The binder, a nanobody, covers a patch of helices and connecting loop on a tetratricopeptide repeat protein from Algiphilus. The patch has a hydrophobic centre and a polar, charged rim.

Target sequence: MTRCAKGLTIALLAMGVAACGTGPKRGPAPEPADDMVPAEPIDRGPSPEGDAPETVESRYDEAIGFLRSGRNDAARRALESLMQELPEASGPPTNLGILQAREGRHTQAQALLEEAIRRNPDNLVARNWLAHSHRENRRPESAEQVWLRALERAPDYTAAHINLGRLYEEVLADLPAAIRHYRAAFESSNGEALRVLPWIAQLEERLQEGRRSKDAPAGADAQNASDTASANEEP

Starting nanobody: DVQLVESGGGLVQPGGSLRLSCAASESISSIDFMAWYRQGPGEQRELVAVISSGGRTGYADSVKGRFTISRDNAKNMVYLLMSNLRPEDTAVYYCNRFGGGPWGQGTQVTVSS

Computed backbone of the complex, before any changes:
Amino acid sequence: MTRCAKGLTIALLAMGVAACGTGPKRGPAPEPADDMVPAEPIDRGPSPEGDAPETVESRYDEAIGFLRSGRNDAARRALESLMQELPEASGPPTNLGILQAREGRHTQAQALLEEAIRRNPDNLVARNWLAHSHRENRRPESAEQVWLRALERAPDYTAAHINLGRLYEEVLADLPAAIRHYRAAFESSNGEALRVLPWIAQLEERLQEGRRSKDAPAGADAQNASDTASANEEP
Amino acid sequence: DVQLVESGGGLVQPGGSLRLSCAASESISSIDFMAWYRQGPGEQRELVAVISSGGRTGYADSVKGRFTISRDNAKNMVYLLMSNLRPEDTAVYYCNRFGGGPWGQGTQVTVSS
């Protein structure tokens, strides 16, 4: 396992480590890149009375605090109450859907995240987690479409680019598409998403080796070619 | 293959500045990512800064705010402006495309009092 990347020592970056070799072995799919929505009840609808926005925001902040501290039963109860009391707010169903997705209940997460999107079609976090739940529920084409629609609304949504890149690389086995979305993540993050660059380099090397193996006479690169085919190939 | 020649290194005191240059033998306008790397004594080579063909820049945390990468596609040049240099910035600096190419000779930067 000694395939040092040709001129690719980016795996040695202080920012993160893609080891020299055929590419990192990935474990189970991680959570989406964008983890938790801050309390942004983006659209509650107009209130004719001075409802208690600060009181509602305080209760919402408390519920988010429960989520961050791992107090999931308290968070669920608070978010369910807020979801009923604020039928126009997308924050409560978004965070409740995230909680369900983290617990592996992707069908329930889907229903909640779809409700969040109905309440606010611009809720990108809800869209991102809906796509994630589709992917985890073995519906990668549905995940793809939800992320692509999120990008139609917000072409600079870095999390969707990263997560699409992961979907293309790890599930759909479309390495050129993975590279395109990882590149877009670097651009849309204003260069802050440096972590995608080692991933791009590894994928480009794999594509070049694939082209050389197809275009070269038999045996030209035979010594190491078998080890580079370890990418997930379950379409 | 694009050949890359680094220059502009030297000895500088802490707090000083240097500007590194990287001259490419062929057009770089179609190369998505150009980068500066460095390798200190006994260290592995690490990314310092990167710039996309559209001019988007990214920096390692250790140099953010002190170094500025730029590219001039018309002149086939990539630059690294280094400010507030520290002894830990002492390294051989290399320019390369991201994910490719043979390495040049590099240019030595030494920060010493």

Residues are numbered sequentially along each chain, not by an antibody scheme. Nothing here was measured: the structures and binding effects are all computational predictions.

At the start, the binder's Phe33 (CDR1), Val50 (CDR2) and Phe98 (CDR3) together cover target Phe186, Leu197, Ile200 and Ala201. Around them, binder Asp32, Arg56 and Lys64 form salt bridges with target Arg183, Glu187 and Glu192, respectively.

## Mutant 1

What does Asp32Lys/Phe98Tyr do to the starting design?

Prediction: A large loss of binding. Asp32 originally pairs with target Arg183, and Phe98 rests on target Leu197 and Ala201. The mutant cannot be placed reliably. Repulsion between lysine and arginine is plausible, but this pair alone cannot separate the edits.

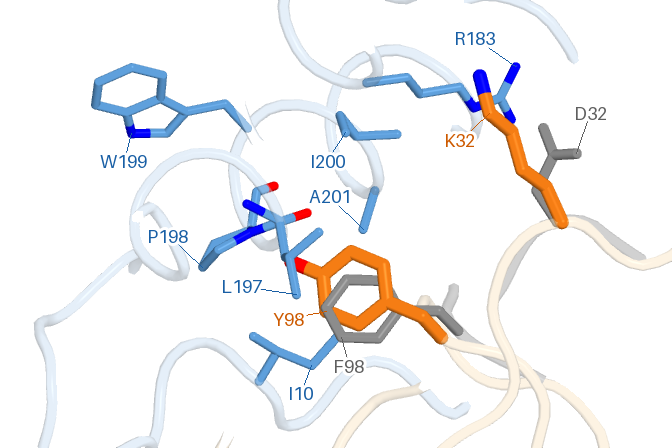
Asp32Lys/Phe98Tyr laid onto the earlier pose near target Arg183, Leu197 and Ala201, with old side chains gray, new ones orange and target residues blue. Throughout, dashed lines are the polar contacts of just the one model drawn; some don't hold up in repeat predictions, and the text doesn't count them.

## Mutant 2

How does Asp32Phe/Gly58Ala fare?

Prediction: Computed affinity decreases. Phe32 lies against target Arg183 and Glu187 but cannot form a salt bridge. In CDR2, Ala58 presses on target Phe186 and Leu194, which glycine only grazes. The pose shifts, and binder Arg56 loses its bridge to target Glu187, so the added packing may come at the cost of charge pairing.

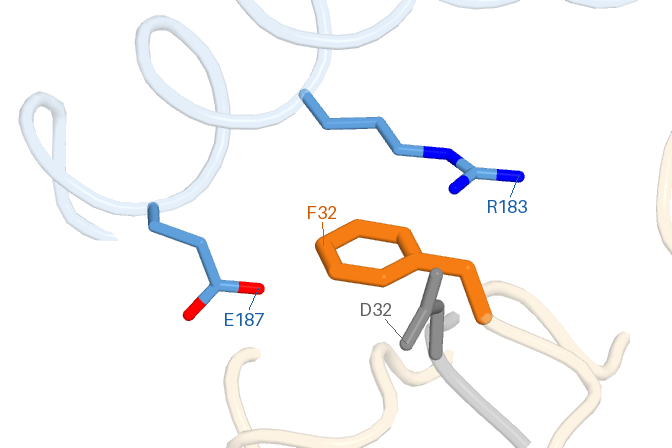
Asp32Phe beside target Arg183 and Glu187.

## Mutant 3

What follows from Val50Phe/Gly99Ser?

Prediction: A large loss in expected affinity. Val50 sits against target Phe186 and Leu197, while Gly99 in CDR3 brushes target Ala201. No dependable pose emerges for the mutant. A ring may be too bulky for valine's place, though the serine could also contribute.

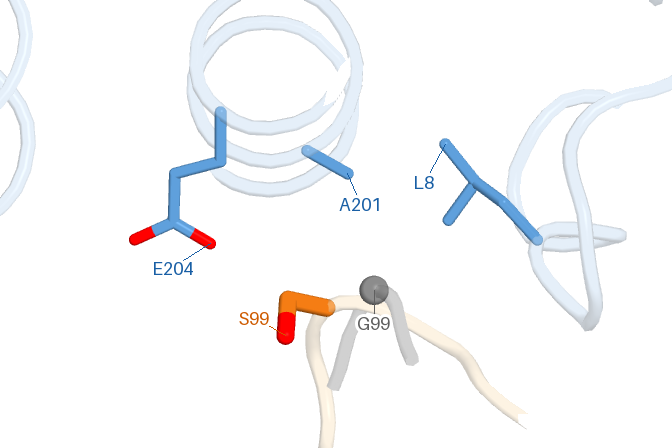
Gly99Ser laid onto the earlier pose near target Leu8, Ala201 and Glu204.

## Mutant 4

Where does Met34Phe/Phe98Asn leave the design?

Prediction: Modelled binding is about unchanged. Position 34 in CDR1 makes no lasting target contact with either side chain. The pose shifts, and Asn98 only skims target Leu197 and Ala201. The contacts do not explain why losing the ring's packing is tolerated, and the starting design stays.

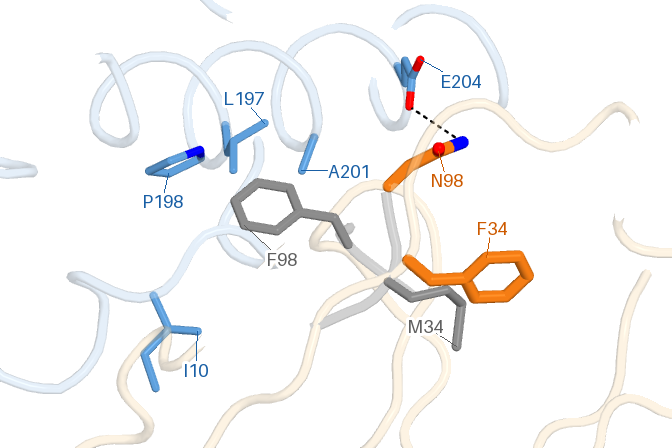
Met34Phe/Phe98Asn with target Leu197, Pro198 and Ala201.

## Mutant 5

What does Phe98Tyr do alone?

Prediction: The edit is expected to strengthen binding, giving a new best design so far. In a shifted pose, Tyr98 keeps the contacts with target Leu197 and Ala201 and adds Pro198. Aromatic rings often pack well against proline, which may explain the gain. The result also points to Lys32 as the cause of the loss in Mutant 1.

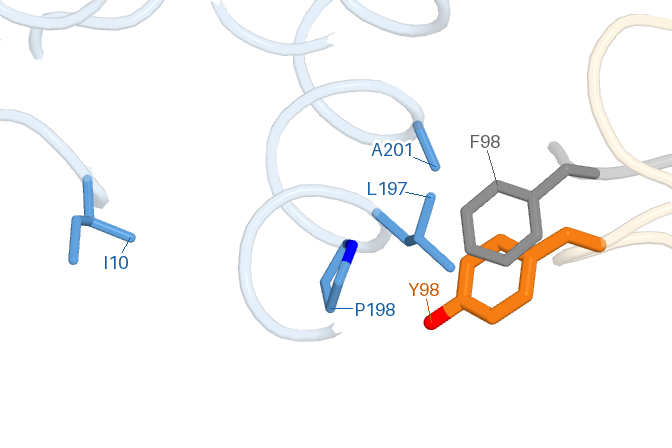
Phe98Tyr beside target Leu197, Pro198 and Ala201.

## Mutant 6

With Tyr98 in place, what is the effect of Ser52Asp?

Prediction: Computed affinity falls sharply. Ser52 in CDR2 makes a hydrogen bond to target Glu187. The mutant has no trustworthy pose, but aspartate would replace a hydrogen-bond donor with a negative charge beside another, a likely source of repulsion.

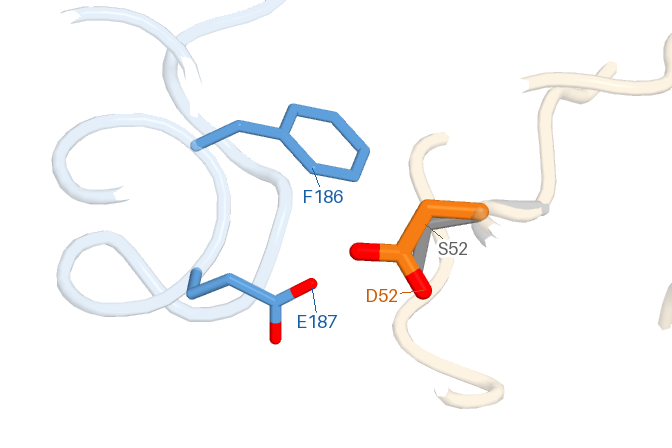
Ser52Asp laid onto the earlier pose beside target Phe186 and Glu187.

## Mutant 7

How does Asp32Glu/Gly101Arg compare with the best design so far?

Prediction: A gain in modelled binding, and both edits are carried forward. Glu32 still touches target Arg183 but loses the salt bridge, and its nearby like charge is now target Glu187 instead of Glu204. Position 101 in CDR3 has no stable target contact before or after. These contacts do not account for the gain, and neither edit can claim it alone.

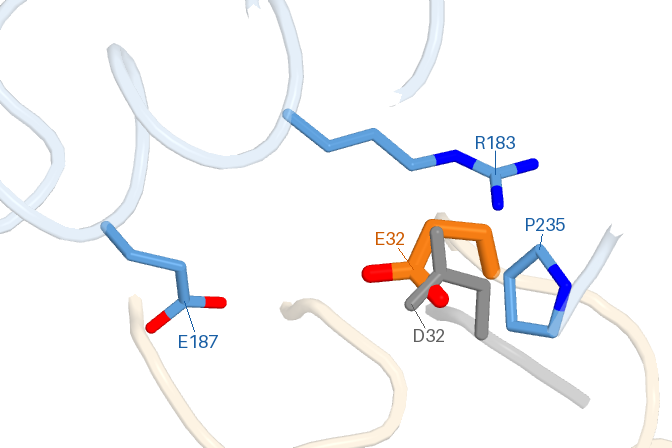
Asp32Glu with target Arg183, Glu187 and Pro235.

## Mutant 8

What happens with Thr57Asn/Tyr59Leu in CDR2?

Prediction: The pair is expected to weaken binding greatly. Thr57 lightly touches target Phe186, Asn190 and Gly191, and Tyr59 just reaches target Leu194. The mutant's placement is uncertain. Such faint contacts hardly explain the loss, so one or both residues may instead support the shape of CDR2.

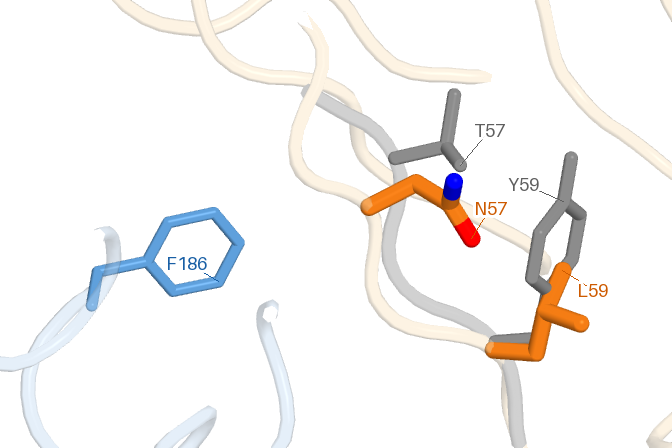
Thr57Asn/Tyr59Leu with target Phe186.

## Mutant 9

And what of Gly58Asp/Tyr59Leu?

Prediction: Another large computed loss. Gly58 lies close to target Phe186, Gly191 and Leu194, where a carboxylate would probably be cramped and poorly solvated. There is no reliable pose to check this against, and Tyr59Leu, shared with the previous mutant, could underlie both losses.

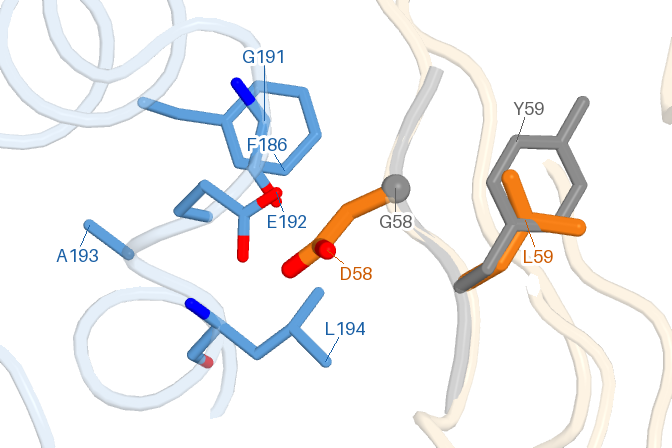
Gly58Asp/Tyr59Leu laid onto the earlier pose near target Phe186, Gly191, Glu192 and Leu194.

## Mutant 10

What does the reversal Tyr98Phe do now?

Prediction: Modelled affinity decreases, so Tyr98 stays. Phe98 contacts target Leu197 and Pro198 but no longer Ala201. Meanwhile, binder Glu32 gains a salt bridge to target Arg183 and escapes the like charge of Glu187, which apparently does not compensate. As in Mutant 5, tyrosine is favored over phenylalanine.

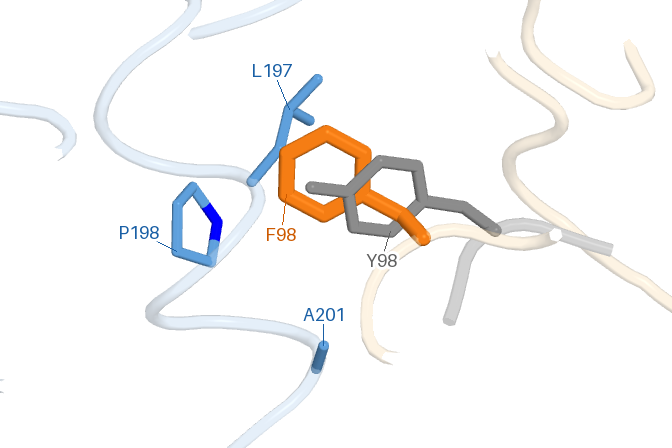
Tyr98Phe beside target Leu197, Pro198 and Ala201.

## Mutant 11

How does the design respond to Glu32Asn/Thr57Ala?

Prediction: Expected affinity holds roughly level, and neither edit is kept. Asn32 stays against target Arg183 without bringing a negative charge near Glu187. Ala57 retains threonine's light touch on target Phe186, Asn190 and Gly191. This suggests that neither the charge at binder position 32 nor the hydroxyl at 57 is essential.

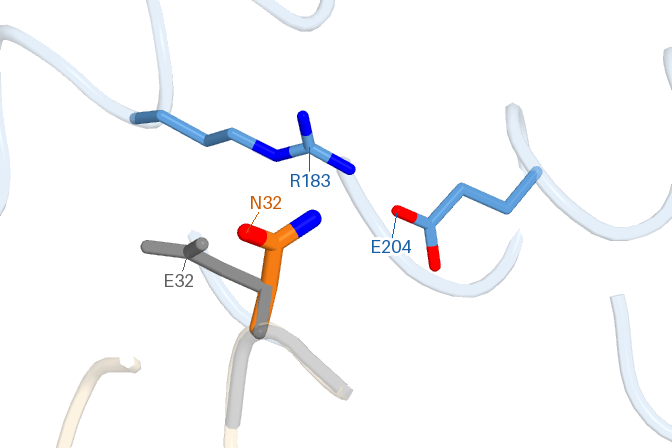
Glu32Asn near target Arg183 and Glu204, with the old binder laid onto the new pose.

## Mutant 12

What comes of Val50Leu/Tyr59Phe?

Prediction: A steep drop in computed affinity. Val50 normally meets target Phe186 and Leu197, with Tyr59 at the edge of target Leu194, but the mutant finds no convincing pose. Leucine may crowd the hydrophobic centre, as suspected for phenylalanine in Mutant 3. Losing the tyrosine hydroxyl is another possible cause.

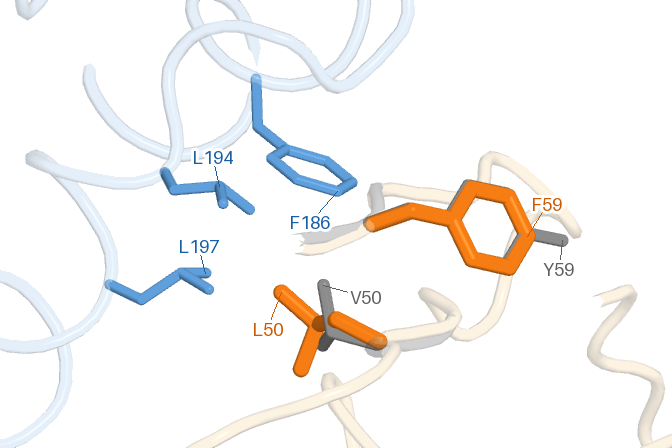
Val50Leu/Tyr59Phe laid onto the earlier pose near target Phe186, Leu194 and Leu197.

## Mutant 13

What is the effect of Thr57Pro/Gly58Ala?

Prediction: Binding is expected to weaken severely. Pro57 loses the faint contact with target Phe186, while Ala58 presses against target Phe186 and Gly191. The pose shifts, parting binder Phe33 from target Arg183 and binder Arg56 from target Gly191. Proline's rigid backbone or alanine's methyl may displace CDR2; both mutants containing Ala58 show a shift and a predicted loss.

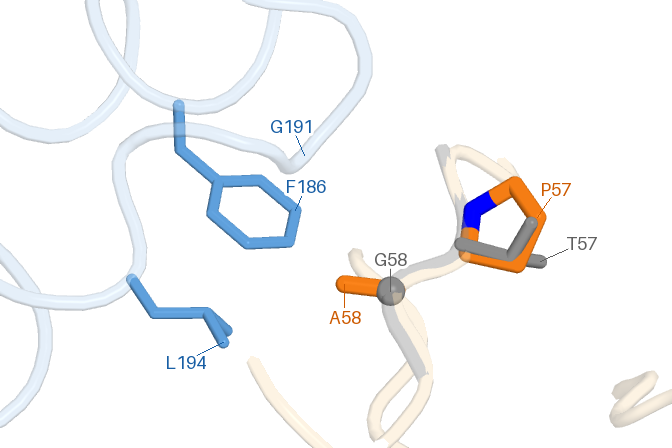
Thr57Pro/Gly58Ala near target Phe186, Gly191 and Leu194, with the old binder laid onto the new pose.

## Mutant 14

How does Arg56Thr/Tyr98Val fare?

Prediction: Computed affinity increases, and both edits join the best design so far. In CDR2, Thr56 gives up arginine's salt bridge to target Glu187, its hydrogen bond to Asn190 and its contact with Gly191. It still rests on target Phe186 and Asn190 and hydrogen-bonds to Glu187. Val98 keeps only target Leu197, while the binder's framework Leu47 gains contact with target Leu194. The shorter side chains may let the surfaces settle together, but their separate contributions are unknown.

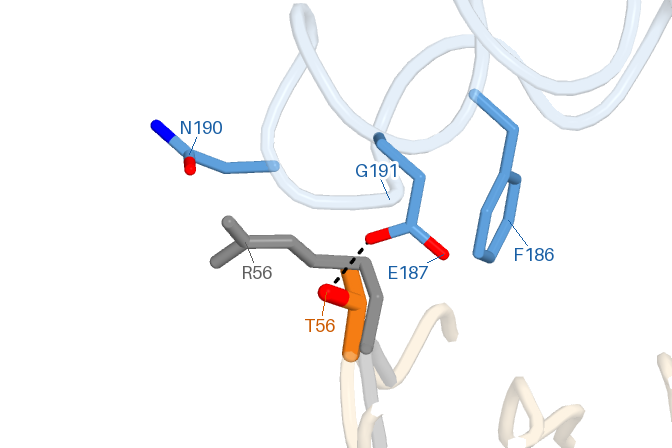
Arg56Thr beside target Phe186, Glu187, Asn190 and Gly191.

## Mutant 15

What does Phe33Ile/Gly99Arg do?

Prediction: A large loss of modelled binding. Phe33 spans target Arg183, Phe186, Leu197 and Ile200, whereas Ile33 reaches only Leu197. In the shifted pose, Arg99 forms a salt bridge with target Glu205, and both it and binder Val98 contact target Ala201. These additions probably cannot replace the ring's broad coverage, although Arg99 may itself be disruptive.

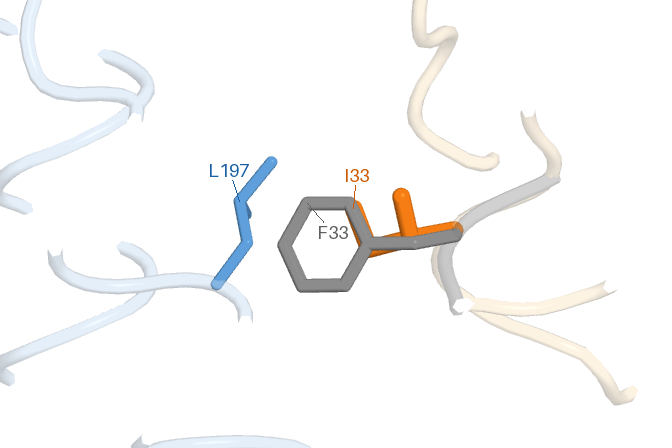
Phe33Ile beside target Leu197, with the old binder laid onto the new pose.

## What this target wants

The best design overall is Mutant 14, which carries Asp32Glu/Arg56Thr/Phe98Val/Gly101Arg relative to the start. Its interface is modelled with confidence, and its predicted gain over the starting nanobody is large.

Final sequence: DVQLVESGGGLVQPGGSLRLSCAASESISSIEFMAWYRQGPGEQRELVAVISSGGTTGYADSVKGRFTISRDNAKNMVYLLMSNLRPEDTAVYYCNRVGGRPWGQGTQVTVSS

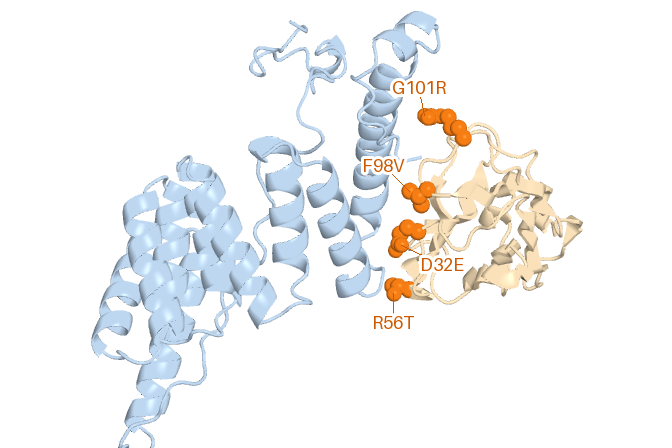
The final complex, with the target pale blue, the binder pale orange and side chains that differ from the start as orange spheres.

The predictions favor a close hydrophobic fit over target Phe186, Leu194, Leu197 and Ile200. The binder supplies it with an aromatic ring at 33, a compact valine at 50 and framework Leu47. Binder position 98 is more flexible: tyrosine is preferred to phenylalanine, and valine serves well alongside Thr56.

At the rim, the favored design offers target Glu187 two small hydroxyl side chains, Ser52 and Thr56, and pairs Lys64 with target Glu192. Binder position 32 accepts an acid or asparagine against target Arg183, with no salt bridge required.

The predictions argue most directly against lysine at binder position 32 and aspartate at 52, each facing a like charge. Less certainly, because these edits come in pairs, they discourage enlarging the binder's Val50, putting proline at 57, or replacing Phe33, Gly58, Tyr59 or Gly99.